Client: My target is an immunoglobulin domain-containing protein from Butyricimonas faecalis: MLVIISLLFTGFTSKEEKRLDIPLMLTDMLQQNLPPKILSATPLSLEIVIKEGDRATFSITFEKAEAGAKVSVTREGGSLGENCIYSSNESSVNVTIINTRMEDAGRYVITLTNKYGSTSILFSVYVAPDFTISE

The starting binder is this nanobody: QVKLEESGGGLVQAGRSLRLSCAASEHFSSLNVMGWFRQAPGKERESVAVINLRYGLTSYADSVKGRFTISRDNAKKTLYLQMNSLKPEDTAVYYCAARYYGQKKFSSWGQGTQVTVSS

Backbone model:
């Protein structure tokens, strides 16, 4: 398919300047034939440092596609706690850990999957004991 | 701690371009985030552009989006800031900074390079 489109593109060098814009359609199709693309992350460090009891949040944005992407949030070495919620739309994922405990520390993976593949990003959560408040 | 040395600053006319370089004393593999910050006279230091070195994700100040580009060359241990369409309000001392994994803030800073944009 893509090779055929490339051959058609090279054939547009003649005086047919008003024809269908095949190069624009090819560019759009090529962008859609890739695994999901992550555009931004918050925090950019991918590290969350919080105190026990606090609310931890992290998020990404990703390139919007017509078919969308399947979103999964997982934790390395275990399951998400009941206090970990996430939401997503066609271009973002937001993860929140409410009333964070020491056992919530760890690595969290956001995975975006479409029919062309998967893209993942890892956030590390560090939880400090509540002792810093009582000082 | 990584040593950072900026270069490429100078006096330039508005509308022109400069490329800043920041040489690091060690490989980027131990660093989490690097960035460019700037401080104009009488103003607080502000973040200009930052990059996550593992994933290549970037973030820019609104005032420079579309004009400035942060990049790096891992082999040369060098961070770059391409500054296009420079404006007089871009006049500042520009600092390169690095943040290690597990740190709360940027802890390694260069001495800065002056960029002066004349109208």
């Amino acid at each position: 398919m893509l090779v055929i489109i490339s051959l058609l593109f090279t054939g547009f060098t003649s005086k047919e300047e008003k024809r269908l814009d095949i190069p624009l359609m090819l560019t759009d199709m090529l962008q859609q034939n890739l695994p999901p693309k992550i555009l931004s992350a918050t925090p950019l460090s991918l590290e969350i440092v919080i105190k026990e009891g606090d609310r931890a949040t992290f998020s990404i944005t990703f390139e919007k596609a017509e078919a969308g992407a399947k979103v999964s949030v997982t934790r390395e070495g275990g399951s998400l706690g009941e206090n970990c919620i996430y939401s997503s739309n066609e271009s973002s994922v937001n993860v929140t850990i409410i009333n964070t405990r020491m056992e919530d520390a760890g690595r969290y993976v956001i995975t975006l999957t479409n029919k062309y593949g998967s893209t993942s990003i890892l956030f590390s959560v560090y939880v400090a004991p509540d002792f810093t408040i009582s000082e | 701690q990584v040593k950072l040395e900026e270069s490429g600053g100078g006096l330039v006319q508005a509308g022109r371009s400069l490329r800043l370089s920041c040489a690091a004393s060690e490989h980027f593999s131990s660093l989490n985030v690097m960035g460019w910050f700037r401080q104009a006279p009488g103003k607080e230091r502000e973040s200009v552009a930052v990059i996550n070195l593992r994933y290549g994700l970037t973030s820019y100040a609104d005032s420079v989006k579309g004009r400035f580009t942060i990049s790096r060359d891992n082999a040369k241990k060098t961070l770059y800031l391409q500054m296009n369409s420079l404006k007089p309000e871009d006049t500042a001392v520009y600092y390169c900074a690095a943040r290690y994994y597990g740190q709360k803030k940027f802890s390694s800073w260069g001495q800065g390079t002056q960029v002066t944009v004349s109208s």

How does it sit?

Consultant: The complexes are modelled, so every structure and binding outcome here is a prediction, not a measurement. Numbering runs sequentially along each chain, without an antibody scheme.

In CDR1, N32 hydrogen-bonds to target E47 and the S45 backbone, and V33 rests against S45. In CDR2, V50 and N52 meet target L44, with N52 bonding to its backbone and touching L46. Binder Y55 reaches target L46, I121 and L122, while L57 leans on target I38. In CDR3, G102 bonds to target E47, and K104 touches target V49.

Client: The first round is Y55->P. The tyrosine lies against target L46 and I121 and bonds to the L122 backbone. Is that a predicted gain, loss or neutral for binding?

Consultant: A large loss. The nanobody can't be placed reliably. Proline probably lacks the reach for those contacts and may distort the loop.

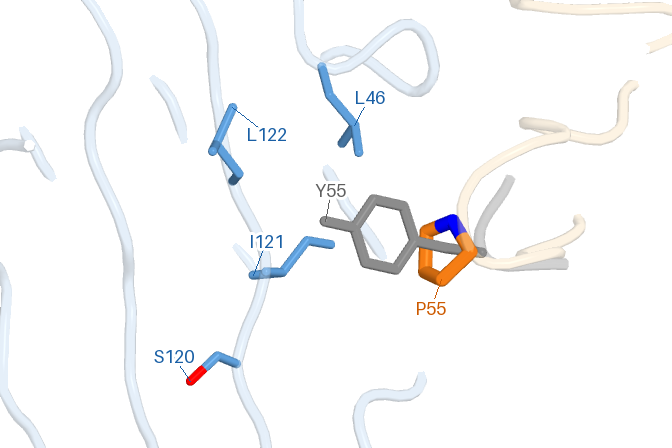
Y55->P laid onto the earlier pose, with the old side chain gray, the new one orange, and target L46, S120, I121 and L122 blue. Dashes in these pictures mark polar contacts in a single prediction; the discussion ignores those that don't recur across predictions.

Client: Consider L53->I, where leucine has no lasting target contact. Does it raise, lower or preserve predicted binding?

Consultant: Raises it, so this becomes the parent sequence, the best so far and the basis for the next comparison. Isoleucine makes no lasting contact either, so the contacts don't explain the gain.

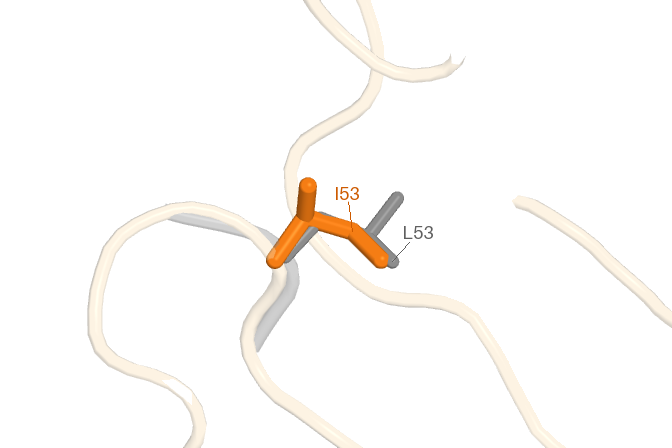
L53->I, with no target residue near enough to draw.

Client: G102 bonds to target E47 through its own backbone. Would G102->N be expected to mature affinity?

Consultant: No, it erodes predicted affinity. The backbone bond survives, so perhaps the loop prefers glycine's flexibility.

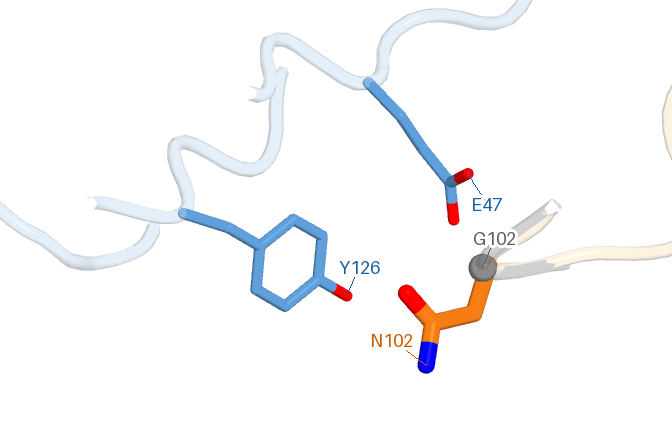
G102->N beside target E47 and Y126.

Client: R99 only grazes target S45. How's modelled binding affected by R99->H?

Consultant: Very negatively. Histidine brushes target S45 and E47, and binder N32 loses its bond to E47. These contacts alone don't establish why the drop is so large.

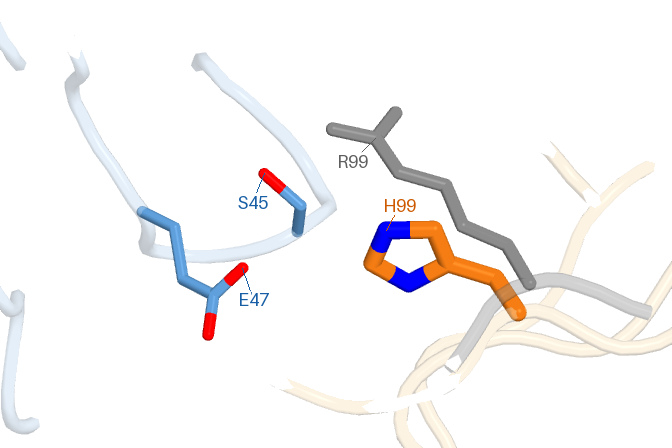
R99->H beside target S45 and E47.

Client: Y55->S replaces the tyrosine touching target L46, I121 and L122. How would you label its predicted effect on binding?

Consultant: A large loss, with no dependable binding arrangement. Serine has a hydroxyl, but is presumably too short to deliver it to the same spot or cover the nonpolar side chains.

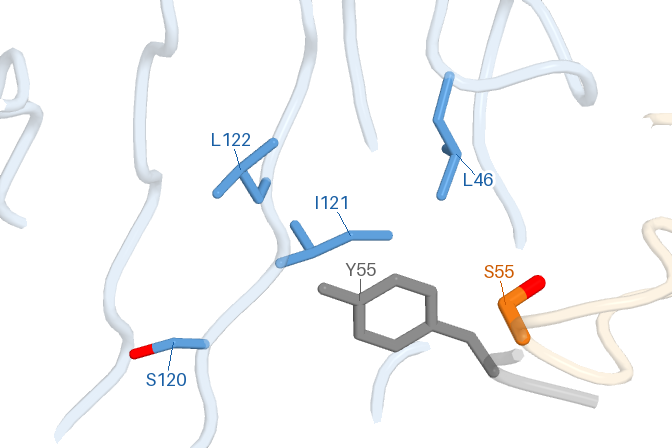
Y55->S with target L46, S120, I121 and L122.

Client: Take K104->P, where lysine rests on target V49. Does predicted binding rise, fall or hold?

Consultant: It rises, and P104 joins I53 in the parent sequence. Proline has no persistent target contact, so touching V49 seems dispensable. It may stiffen CDR3 in a useful shape.

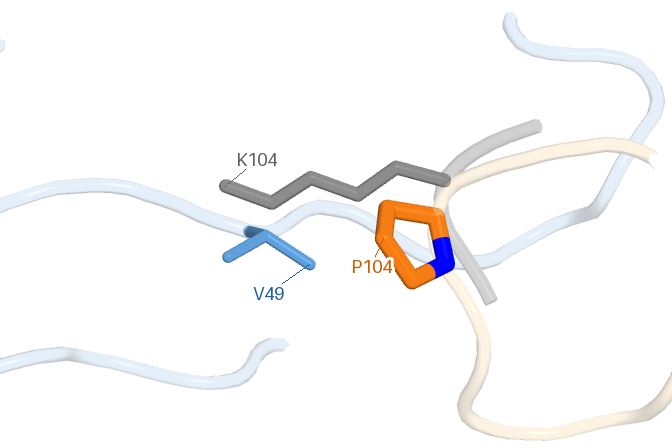
K104->P with target V49.

Client: V33 now touches target L44 and S45. Would V33->L count as affinity-maturing?

Consultant: Yes, it matures predicted affinity and is carried forward. Leucine meets the same residues, and its extra carbon probably fills the space beside target L44 more snugly.

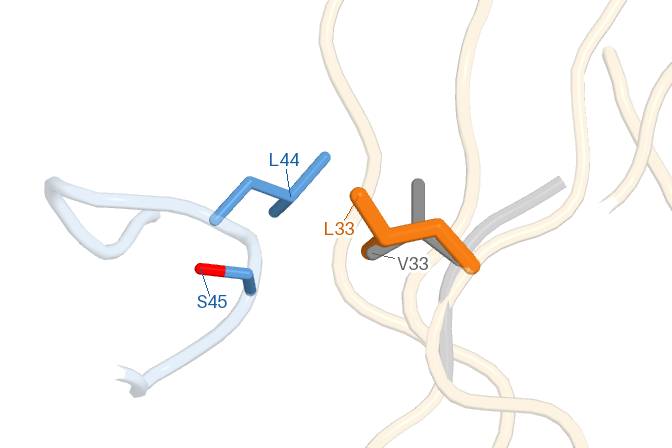
V33->L beside target L44 and S45.

Client: N32 sits against target S45, bonding to its backbone and to E47. How does N32->F affect predicted binding?

Consultant: Very negatively. No trustworthy placement emerges. Phenylalanine can't make the amide's hydrogen bonds, and its bulk likely suits this polar spot poorly.

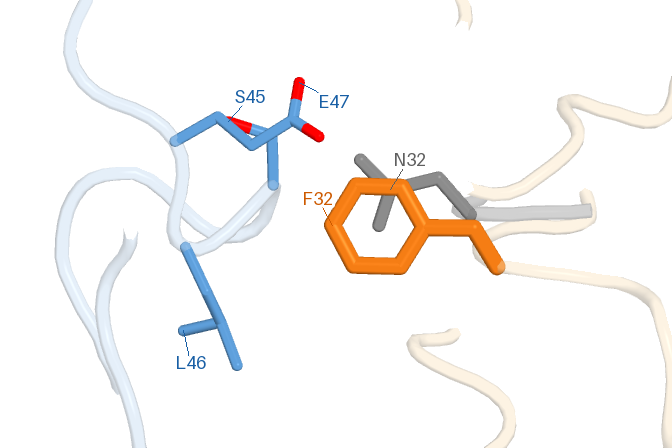
N32->F with target S45, L46 and E47.

Client: L33->F changes the leucine against target L44 and S45. Gain, loss or neutral for computed binding?

Consultant: A large loss, leaving the nanobody's position uncertain. Since leucine beats both valine and phenylalanine, the space seems to accept a little more bulk, but not a rigid ring.

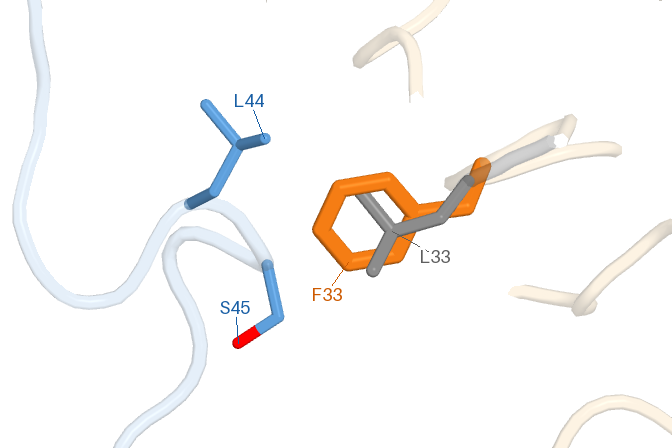
L33->F with target L44 and S45.

Client: Consider V50->L, at another contact with target L44. Does it raise, lower or preserve predicted binding?

Consultant: Roughly preserves it, so the parent sequence keeps valine. Leucine still meets L44, suggesting either aliphatic side chain covers it adequately.

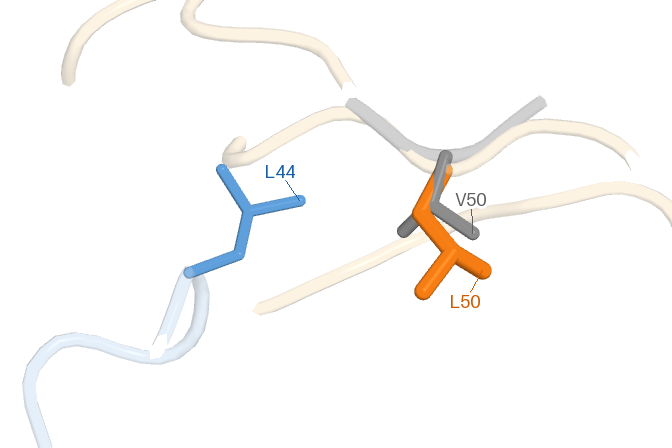
V50->L beside target L44.

Client: Y55->F removes the hydroxyl from the residue touching target L46 and I121 and bonding to L122. Would that mature affinity?

Consultant: No, predicted affinity erodes, though less than with proline or serine. The ring touches target I38 and I121, and binder L57 gains target A41, but the L122 bond and L46 contact disappear. The ring probably supplies packing, while the hydroxyl fixes its position.

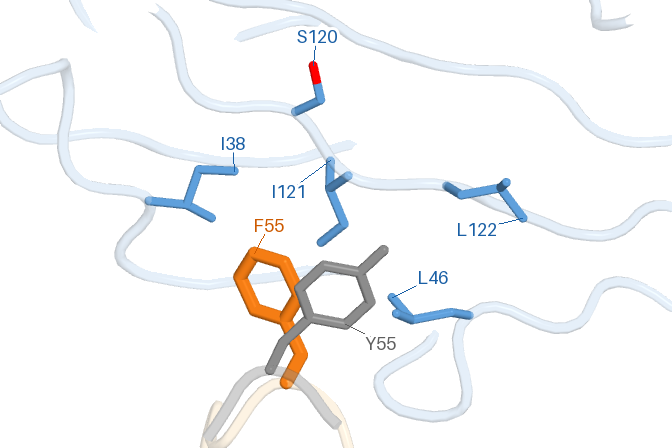
Y55->F among target I38, L46, S120, I121 and L122.

Client: T58 has only a glancing contact with target L44. How's predicted binding affected by T58->Q?

Consultant: It isn't, really, and threonine stays. Glutamine also just skims L44, so this position looks peripheral.

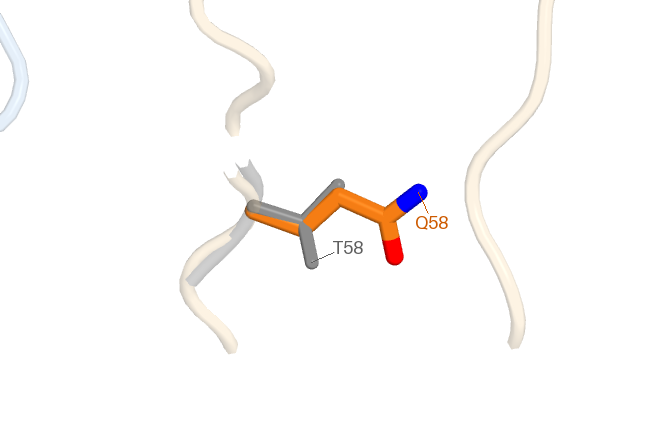
T58->Q, with no target residue within drawing range.

Client: N52 nestles against target L44 and bonds to its backbone. Label N52->Y for predicted binding: gain, loss or neutral?

Consultant: A large loss, without a credible docked arrangement. Tyrosine is probably too big to reproduce the amide's close approach to the target backbone.

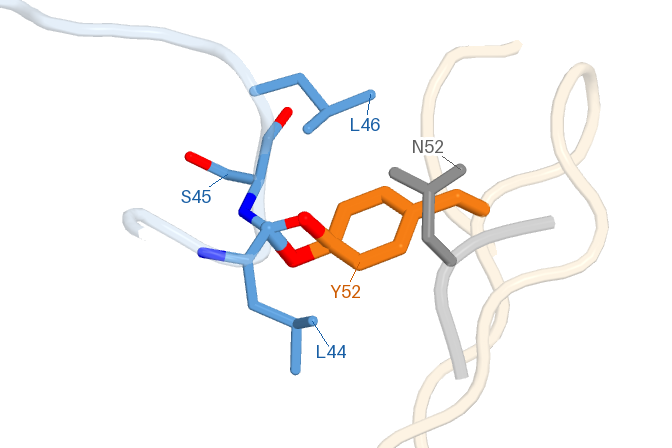
N52->Y with target L44, S45 and L46.

Client: Take Y101->F, where tyrosine lightly brushes target E47. Does modelled binding rise, fall or hold?

Consultant: It holds, and the parent sequence is unchanged. Phenylalanine brushes E47 too, so this hydroxyl appears to contribute little.

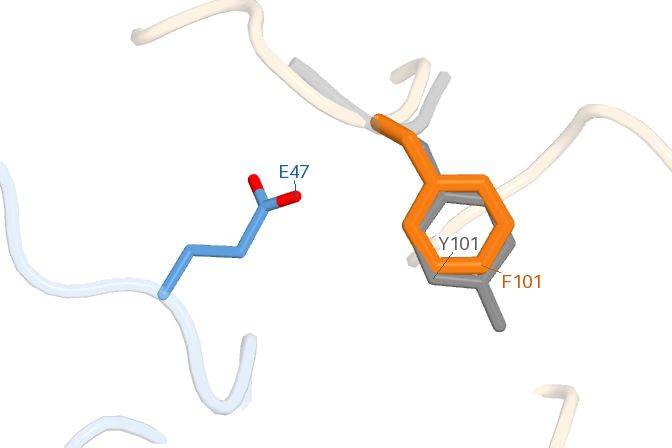
Y101->F near target E47.

Client: Would R99->L, replacing the arginine that grazes target S45, be an affinity-maturing mutation?

Consultant: No, predicted affinity stays about flat, and arginine remains. Leucine also grazes S45, and binder N32 again loses its bond to target E47. Losing that bond is therefore unlikely to explain the histidine result by itself.

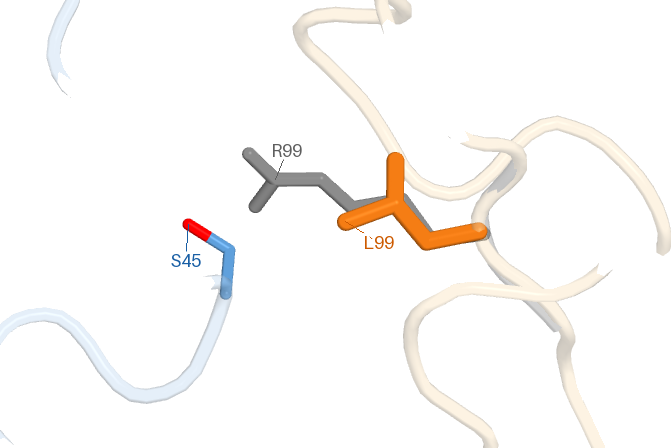
R99->L near target S45.

Client: How's predicted binding affected by N52->S, shortening the residue that touches target L44 and bonds to its backbone?

Consultant: Very negatively. Serine keeps the contact but loses the hydrogen bond. Together with the tyrosine result, that suggests asparagine has the length and geometry this bond needs.

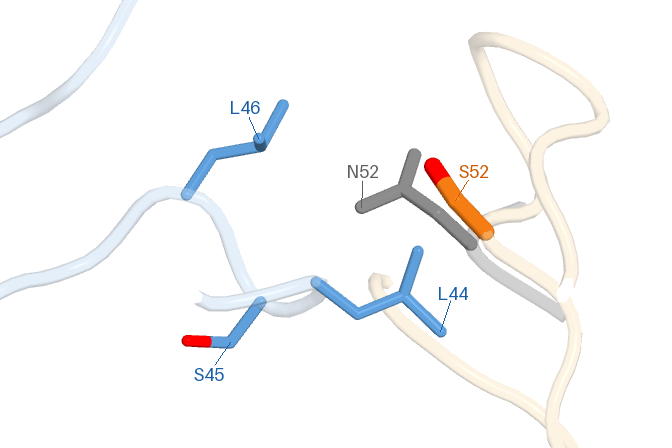
N52->S with target L44, S45 and L46.

Client: Which design comes out best overall?

Consultant: The one carrying L53->I + K104->P + V33->L: QVKLEESGGGLVQAGRSLRLSCAASEHFSSLNLMGWFRQAPGKERESVAVINIRYGLTSYADSVKGRFTISRDNAKKTLYLQMNSLKPEDTAVYYCAARYYGQPKFSSWGQGTQVTVSS

Its predicted binding is far better than the starting design's, and its interface is modelled with confidence.

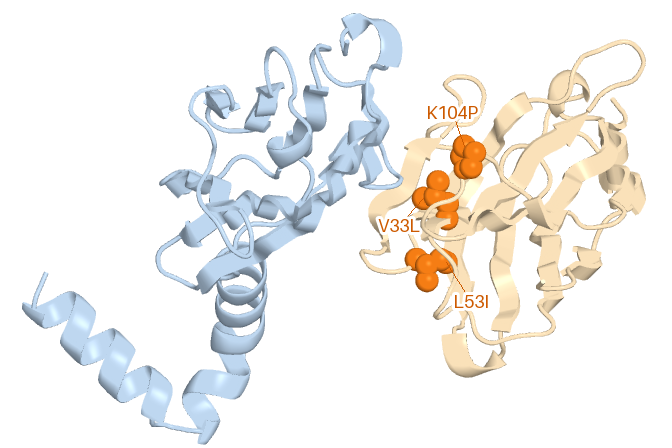
The whole final complex, with the target pale blue, the binder pale orange, and the mutated side chains L33, I53 and P104 as orange spheres.

Client: What does this target want from a binder?

Consultant: The predictions favor hydrogen bonds to its backbone, surrounded by well-fitted nonpolar contacts. On the binder, that means asparagines at 32 and 52 for the backbone of target S45 and L44, and tyrosine at 55 to cover target L46 and I121 while bonding to L122.

They also favor aliphatic side chains around target L44: leucine at binder position 33, and valine or leucine at 50. Binder L57 covers target I38, though no round tests it. Glycine is preferred to asparagine at 102, where the binder's backbone meets target E47. Binder I53 and P104 help without lasting contact, possibly by shaping their loops.

Avoid phenylalanine at binder positions 32 and 33, histidine at 99, and replacing N52 or Y55. The peripheral mutations T58->Q, Y101->F and R99->L are tolerated, but offer no predicted gain.